# Varying a minibinder against adenosylmethionine decarboxylase

The target was adenosylmethionine decarboxylase: MNTSGIQSIAVKVSGSNSALLDDADGLQKLMRDIAEAAGLHHLESVTHQFSPQGISAALLLSESHIAIHTWPESGVAYIAMTTCKMLDDDKLQQIKELAAQLLGAKNIIMKEMTL

The starting binder was: NREARYLISIIFHDAYLFIQQLYGDNDDDKEKYEKYISQYESIKKEIETSDDDEYLIRLLRDFFFEIA

The two are predicted to dock like this:
Amino acid sequence: MNTSGIQSIAVKVSGSNSALLDDADGLQKLMRDIAEAAGLHHLESVTHQFSPQGISAALLLSESHIAIHTWPESGVAYIAMTTCKMLDDDKLQQIKELAAQLLGAKNIIMKEMTL
Amino acid sequence: NREARYLISIIFHDAYLFIQQLYGDNDDDKEKYEKYISQYESIKKEIETSDDDEYLIRLLRDFFFEIA
Repeated sequence: MNTSGIQSIAVKVSGSNSALLDDADGLQKLMRDIAEAAGLHHLESVTHQFSPQGISAALLLSESHIAIHTWPESGVAYIAMTTCKMLDDDKLQQIKELAAQLLGAKNIIMKEMTL
Repeated sequence: NREARYLISIIFHDAYLFIQQLYGDNDDDKEKYEKYISQYESIKKEIETSDDDEYLIRLLRDFFFEIA
């Protein structure tokens, strides 16, 4: 067992629709869909909505988390995920597609690192 | 606000990991690495001294925007 195996995933989307990036319920659904794709169970969520727009939110998983930060004014979002359950390339691609589809992104970049 | 402090902690930890992921171990990015680590340490001090959770969350989200 690799007890030091922590996977860090960063997703940057751009060219996204501003209304989708300011939709707290939709963003929470995206994070839940990502957790399901990764085979992880969520425990709790927290959301902070900025005025006049923009969201920072996190979905708590048992030994990991997913976070999302949005700038509707710029059409940009970041998704951060750290997990002890190593995800293969198929799951990483599935997560990338979920983010692109739900956020209506024109461009999406994903980076992955094992610690 | 307990939920806000929790979110601050998550964002702060993720920011460090992203700096390492994007700029660590790359001599070509040494200037950016040192800049972002310096900013990270400054933010750490603000987290320790400020009770304005909305300010801290915005500071961290703006920092994330800059890193990428």

All structures and outcomes described here were predicted by computer, and none has been tested in the lab.

## 1. Ile11 to Thr and Arg61 to His

The binder's Ile11 rested against target His69, while Arg61 lay on target Phe50 and Trp71 and hydrogen-bonded to the Thr70 backbone. Changing Ile11 to Thr and Arg61 to His was predicted to favor binding, and both substitutions were carried forward.

The new residues kept those contacts, and His61 added hydrogen bonds to target Ser56 and Trp71. Its compact polar ring may suit this partly aromatic, partly polar site, though Thr11 could share the credit.

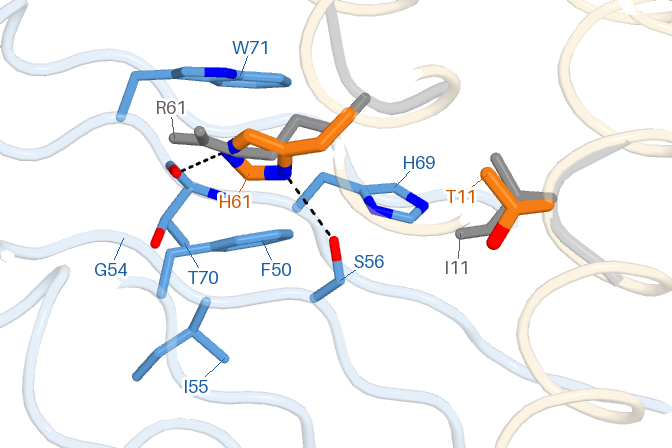
Arg61 to His and Ile11 to Thr, with old side chains in gray, new ones in orange, and target residues including Ser56, His69 and Trp71 in blue. In every panel, a dashed line is a polar contact in that particular model; some don't hold up in repeat predictions, and the text doesn't count them.

## 2. Leu7 to Val and His61 to Met

Binder Leu7, in the first helix, touched target Val46, Ser56 and Ala57, while His61 made its hydrogen bonds from the third helix. Against the best design so far, the computed verdict on this mutant was strongly detrimental.

Val7 hardly reached the target, and Met61 kept aromatic neighbors but made no hydrogen bonds. Either change could have been costly.

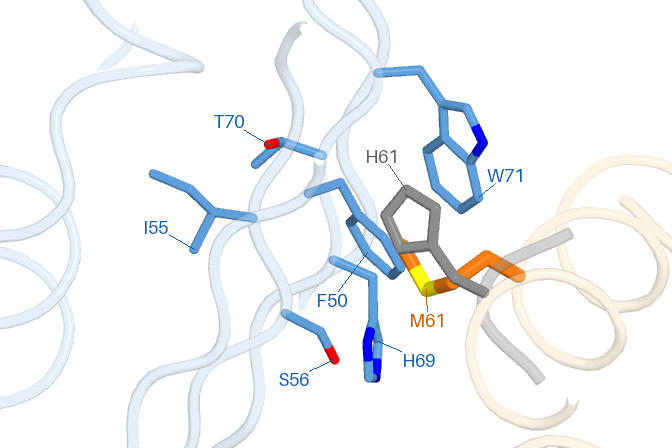
His61 to Met among target Phe50, Ser56, His69 and Trp71.

## 3. Glu54 to Gly and Arg58 to Lys

In the binder's third helix, Glu54 grazed target His48, and Arg58 lay against target Phe50 while hydrogen-bonding to the Ser51 backbone. Predicted binding was essentially unchanged, and neither substitution was kept.

Gly54 had no lasting contact and Lys58 retained only Phe50, suggesting that the bond to Ser51 contributed little.

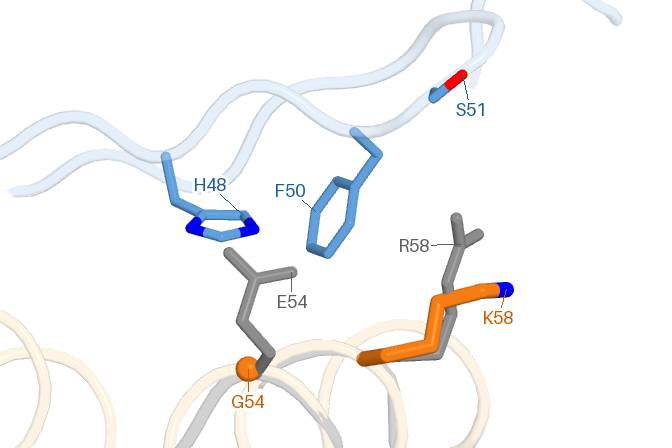
Arg58 to Lys and Glu54 to Gly beside target His48, Phe50 and Ser51.

## 4. Asp14 to Tyr and Arg58 to Asn

Binder Asp14 hydrogen-bonded to target His65 and touched Ala80, while binder Arg58 met Phe50 and Ser51. The modelled outcome was no real change, so the best design so far stood.

Tyr14 hydrogen-bonded to target His65 and Thr82 and spread onto Ala67 and Met81, while Asn58 kept only Phe50. The richer contacts did not explain the flat result.

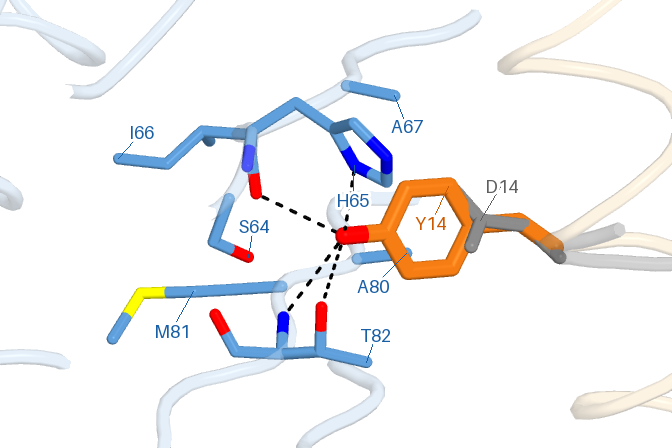
Asp14 to Tyr with target His65, Ala67, Ala80 and Thr82.

## 5. Leu17 to Val and Phe65 to Tyr

The binder's Leu17 skimmed target Ser8, Thr82, Met113 and Leu115, and its Phe65 sat against Trp71 and Ser74. The two substitutions were predicted to be neutral for binding and were left behind.

Val17 remained marginal, and Tyr65 added a hydrogen bond to target Ser74. Such a bond may gain little if it merely replaces one to water.

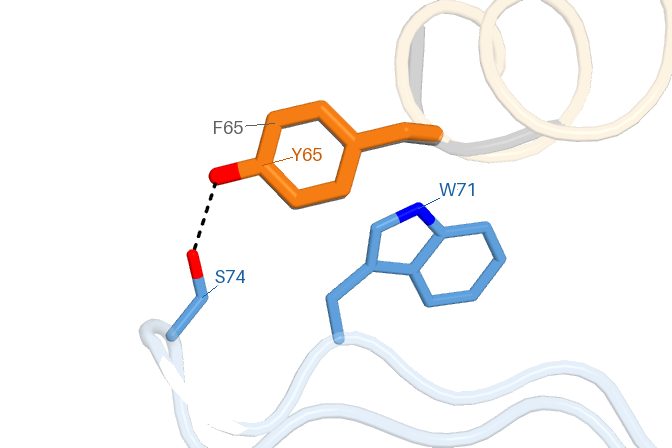
Phe65 to Tyr next to target Trp71 and Ser74.

## 6. His61 to Leu

This mutant changed only binder His61, which touched target Phe50 and hydrogen-bonded to Ser56, Trp71 and the Thr70 backbone. The prediction judged it highly detrimental, and His61 stayed.

Leu61 touched target His69 and Trp71 but lost Phe50 and all those hydrogen bonds, and contacts elsewhere shifted. A bulky, purely greasy side chain may shield the target's polar groups from water without offering them a partner.

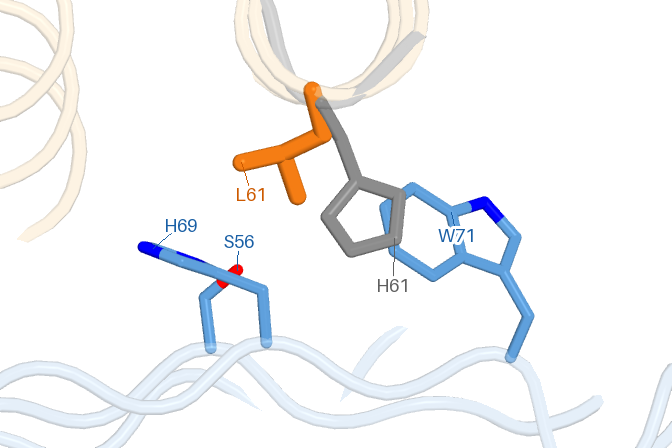
His61 to Leu near target Ser56, His69 and Trp71, with the old binder laid onto the new pose.

## 7. Phe18 to Trp and Phe65 to Val

Binder Phe18 covered target Ala10 and Tyr78, and binder Phe65 leaned on Trp71 and Ser74. In terms of expected binding, the mutant was impaired, and it was dropped.

Trp18 found no new partners, Val65 lost target Ser74, and binder Gln21 lost a hydrogen bond to target Ser8. Extra bulk at 18 or shorter reach at 65 could have been responsible.

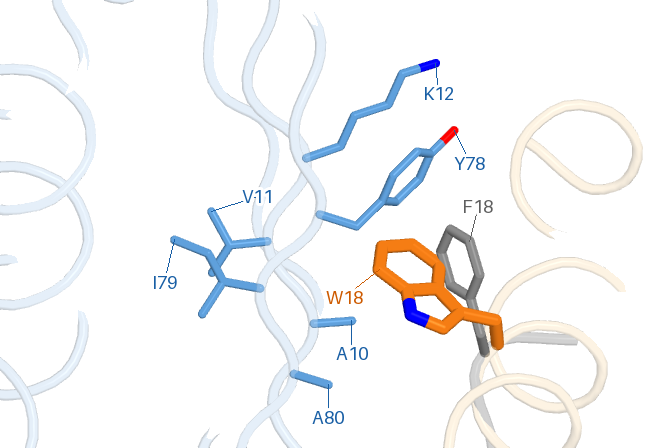
Phe18 to Trp beside target Ala10, Lys12 and Tyr78.

## 8. Phe18 to Leu and Ala68 to Leu

Binder Phe18 lay on target Ala10 and Tyr78, while Ala68, the binder's last residue, only brushed target Lys12. The computed outcome for target engagement was an improvement, and this mutant became the best design so far.

Leu18 kept Tyr78. Leu68 settled against target Lys12, Trp71 and Tyr78, with a hydrogen bond from its backbone to Lys12. Covering that aromatic patch plausibly helped, although the substitutions were not tested separately.

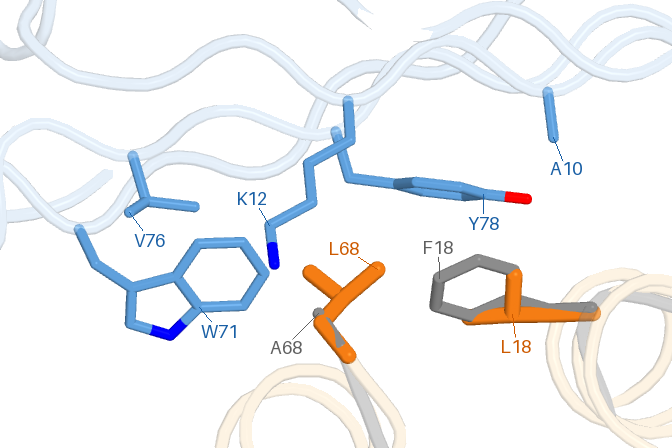
Ala68 to Leu and Phe18 to Leu with target Ala10, Lys12, Trp71 and Tyr78.

## 9. Thr11 to Asn and His61 to Ala

The binder's Thr11 touched target His69, and its His61 bonded to Ser56, Thr70 and Trp71. Replacing both was neutral for predicted binding, and neither change was adopted.

Asn11 kept His69, while Ala61 touched only target Phe50. The histidine's hydrogen bonds therefore looked dispensable here. Perhaps alanine, unlike leucine, left room for water, or perhaps Asn11 compensated.

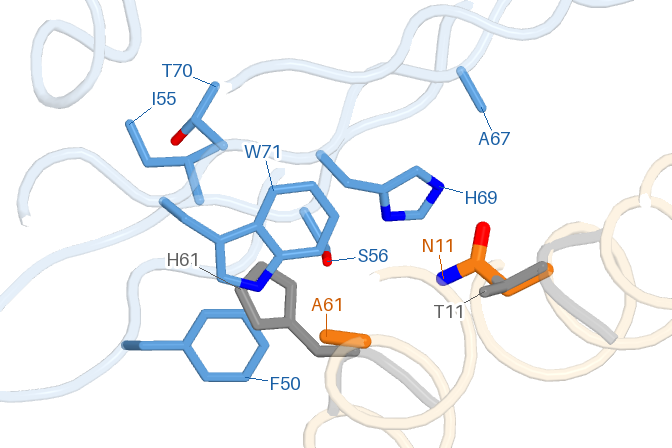
His61 to Ala and Thr11 to Asn near target Phe50, Ser56, His69 and Trp71.

## 10. Tyr6 to Leu and Ile57 to Leu

Binder Tyr6 contacted target Val46 and Leu60, and binder Ile57 contacted His48 and Phe50. The modelled verdict was beneficial, and both leucines were carried forward.

Leu6 kept only Leu60, Leu57 had the same partners as before, and binder Glu3 came near the like-charged target Glu44. These contacts did not account for the gain, though leucine's preference for helices might have contributed.

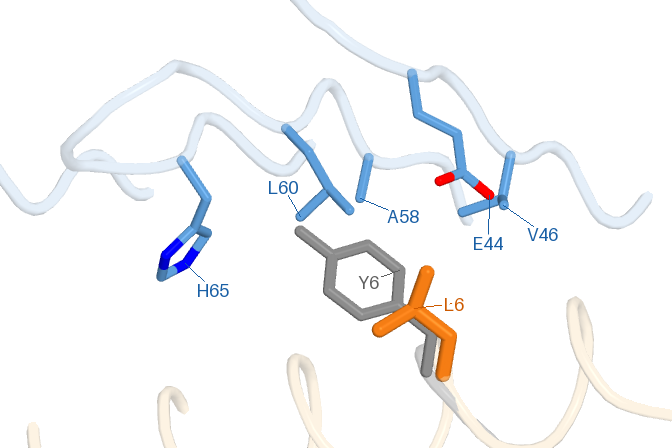
Tyr6 to Leu alongside target Glu44, Val46 and Leu60.

## 11. Leu7 to Arg

The binder's Leu7 nestled among target Val46, His48, Ser56 and Ala57. With arginine there, predicted binding was severely impaired, so leucine stayed.

Arg7 touched target Val46, Ala57 and Ala58 and hydrogen-bonded to Ser56, while binder His61 lost its own bond to that serine. A long, charged side chain probably fitted poorly on this largely nonpolar patch.

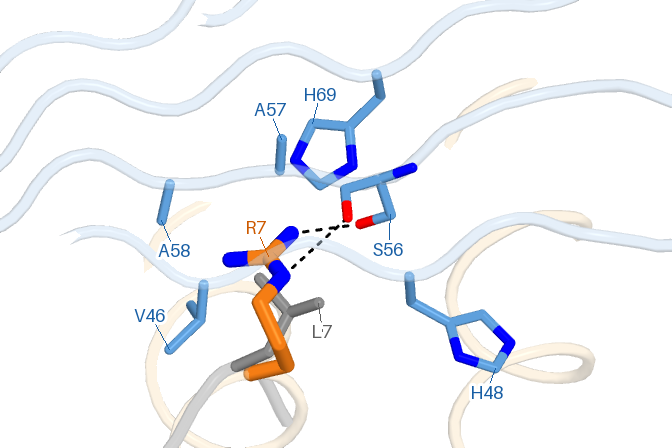
Leu7 to Arg among target Val46, Ser56, Ala57 and Ala58.

## 12. Ile10 to Gln and His61 to Ser

Binder Ile10 lay across target Ala58, Leu60 and His65, and binder His61 occupied its site by Phe50 and Trp71. The expected result was a loss of binding strength, and the mutant was set aside.

Gln10 hydrogen-bonded to His65 but left Ala58 and Leu60, while Ser61 kept Phe50 and a bond to Trp71. Since a small residue at 61 had been tolerated, lost hydrophobic contact at 10 seemed the likelier cause, though it was not isolated.

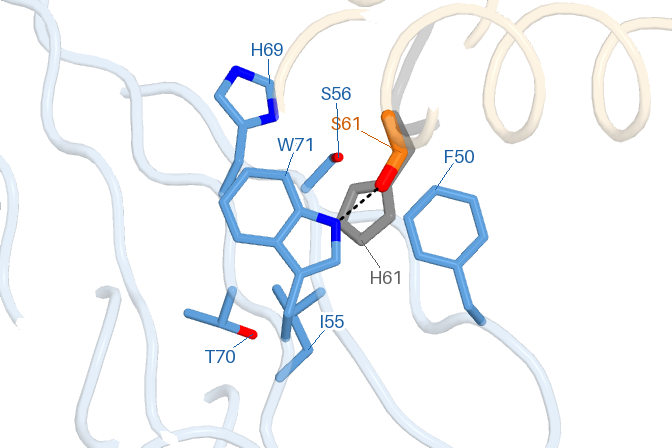
His61 to Ser with target Phe50, Ser56 and Trp71.

## 13. Arg58 to Thr

Binder Arg58 rested on target Phe50 and bonded to the Ser51 backbone. Threonine was computed to be neutral for binding and was not retained.

Thr58 lost the bond and scarcely reached Phe50, which strengthened the inference that this position carried little of the interface.

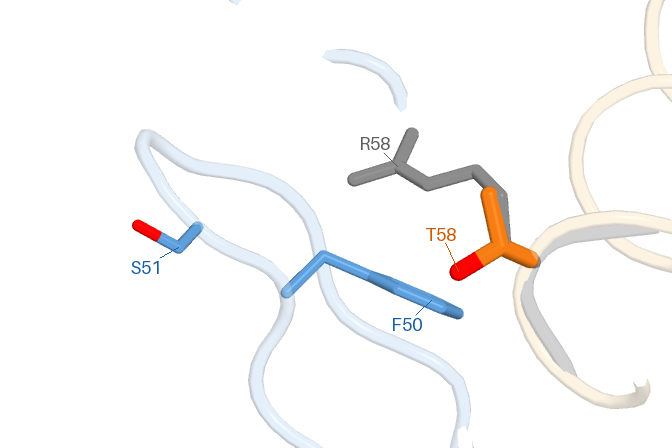
Arg58 to Thr beside target Phe50 and Ser51.

## 14. Phe64 to Thr

Late in the binder's third helix, Phe64 touched target His69, Trp71 and Tyr78. The predicted verdict on threonine was beneficial, and it joined the best design so far.

Thr64 kept Trp71 and Tyr78, and binder Gln20 gained contact with target Met113. A smaller residue may have let the helices settle more comfortably around the target's rings.

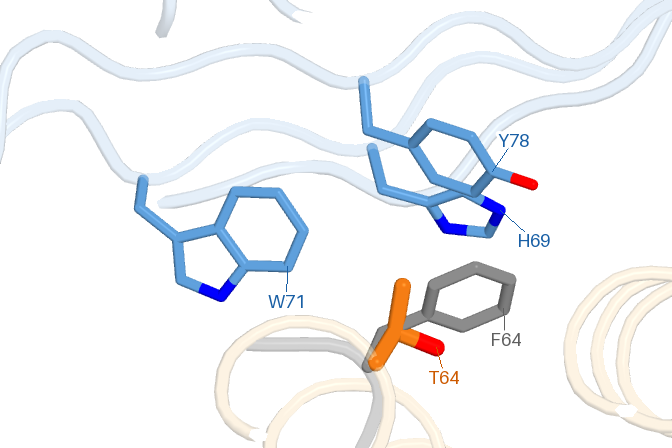
Phe64 to Thr against target His69, Trp71 and Tyr78.

## 15. Leu6 to Asp and Glu54 to Gln

Binder Leu6 touched target Leu60, and binder Glu54 now hydrogen-bonded to His48. Modelled binding was about the same, and neither substitution was kept.

Asp6 left Leu60 and sat near the negative target Glu44, while Gln54 only grazed His48. Binder Glu3 was no longer close to Glu44, so one repulsion may have replaced another.

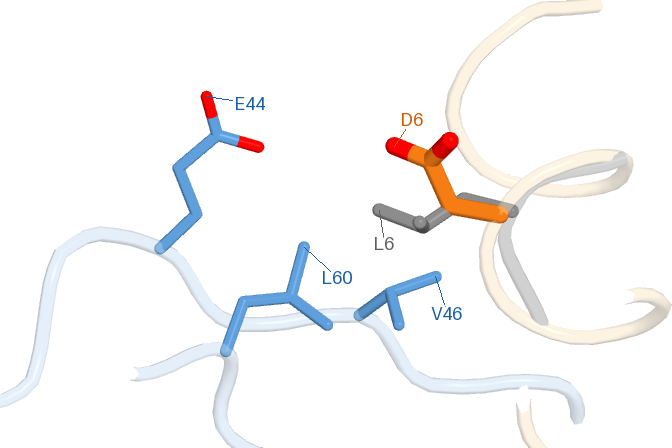
Leu6 to Asp near target Glu44, Val46 and Leu60.

## 16. Leu17 to Ile and Gln21 to Met

The binder's Leu17 touched target Leu115, while its Gln21 hydrogen-bonded to Ser8 and touched Met113. The predicted outcome was no appreciable change, leaving the best design so far in place.

Ile17 made only glancing contacts, and Met21 lay along target Ser8, Ile9, Ala10, Glu112 and Met113. Broader packing may have offset the lost hydrogen bonds.

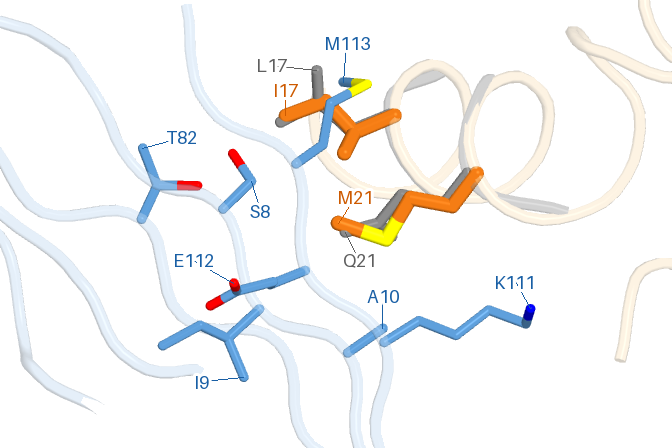
Gln21 to Met and Leu17 to Ile with target Ser8, Ile9, Ala10 and Met113.

## 17. Ile10 to Tyr and His61 to Tyr

Binder Ile10 covered target Ala58, Leu60 and His65, and binder His61 bonded to Ser56, Thr70 and Trp71. The paired tyrosines were neutral for computed binding and were not taken forward.

Tyr10 kept Leu60 and His65. Tyr61 touched target Phe50 and still bonded to Trp71 and the Thr70 backbone. Each probably preserved enough of its predecessor's chemistry.

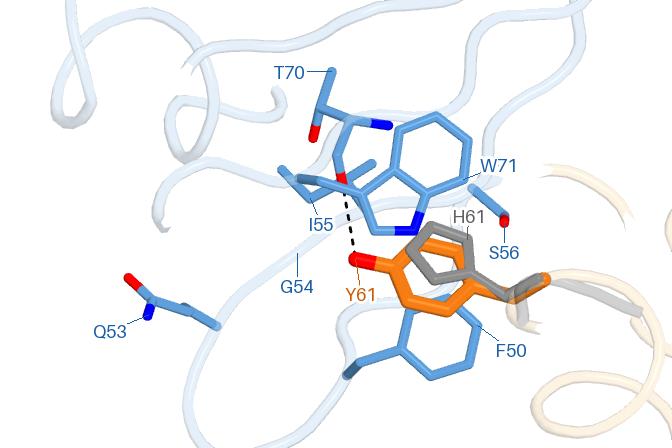
His61 to Tyr among target Phe50, Ser56, Thr70 and Trp71.

## 18. Leu18 to Val

Leu18, in the binder's first helix, leaned on target Tyr78. The prediction rated valine detrimental, so leucine remained.

Val18 still touched Tyr78, but binder Leu17, Gln20 and Thr64 lost contact with target Leu115, Met113 and Tyr78, respectively. Shorter and less suited to helices, valine may have altered how the binder sat.

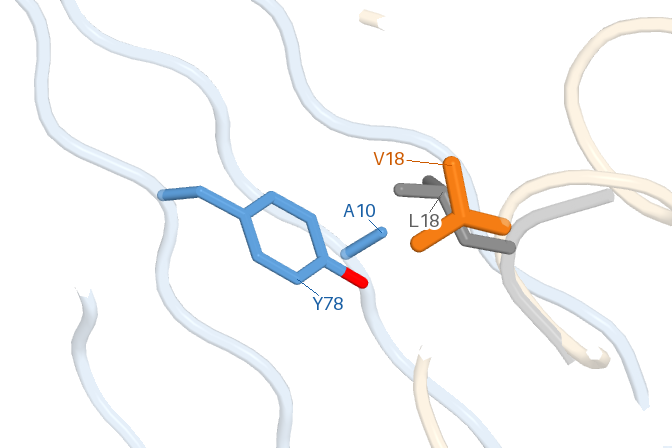
Leu18 to Val beside target Ala10 and Tyr78.

## 19. Arg58 to His and Phe65 to Ile

Binder Arg58 met target Phe50 and Ser51, while binder Phe65 touched Trp71, Ser74 and Val76. Expected binding was effectively unchanged, and the mutant was not adopted.

His58 kept Phe50, and Ile65 kept Trp71 and Val76, suggesting that a sizeable hydrophobic residue could stand in for the ring at 65.

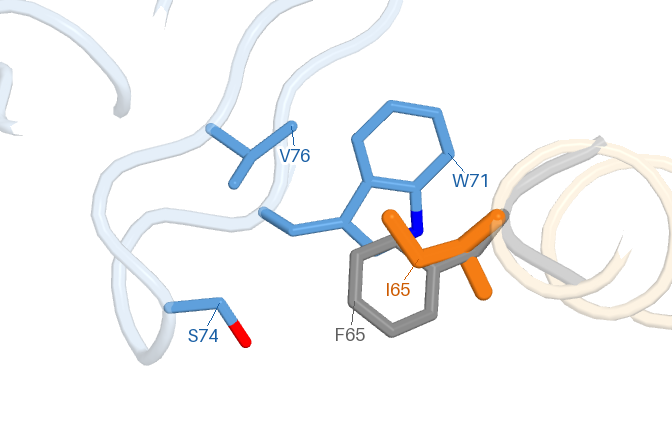
Phe65 to Ile next to target Trp71, Ser74 and Val76.

## The resulting design

The best design overall was mutant 14: NREARLLISITFHDAYLLIQQLYGDNDDDKEKYEKYISQYESIKKEIETSDDDEYLLRLLHDFTFEIL

It carried Tyr6 to Leu, Ile11 to Thr, Phe18 to Leu, Ile57 to Leu, Arg61 to His, Phe64 to Thr and Ala68 to Leu. It was predicted to bind far better than the starting design, with a confidently modelled interface.

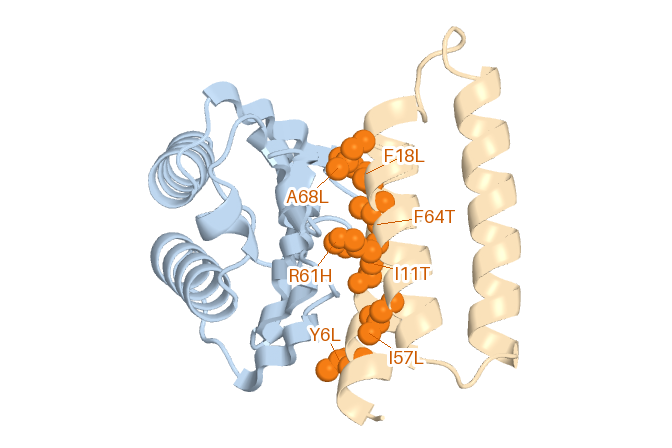
The final complex, with the target in pale blue, the binder in pale orange and side chains that differ from the start as orange spheres.

## What this target wants from a binder

The predictions favored hydrophobic side chains laid from two helices across the target's strands. On the binder's first helix, that meant leucine at 7 against target Val46 and Ala57, a large, mostly nonpolar residue at 10 against Leu60 and His65, and leucine at 18 against Tyr78.

Toward the binder's other end, the favored design met target Phe50, Trp71 and Tyr78 with leucines at 57 and 68, histidine at 61 and a sizeable hydrophobic residue at 65. Threonine in place of phenylalanine at 64 was the only predicted gain traced to a single substitution. Alanine and tyrosine were tolerated at 61 in paired mutants, and binder positions 17, 54 and 58 appeared permissive.

The predictions argued most clearly against arginine at 7, leucine at 61 and valine at 18. Paired mutants also cast doubt on valine at 7 or 65, methionine at 61, glutamine at 10 and tryptophan at 18. Extra hydrogen bonds did not reliably improve predicted binding, and matching each side chain's size and polarity to its site appeared to matter more.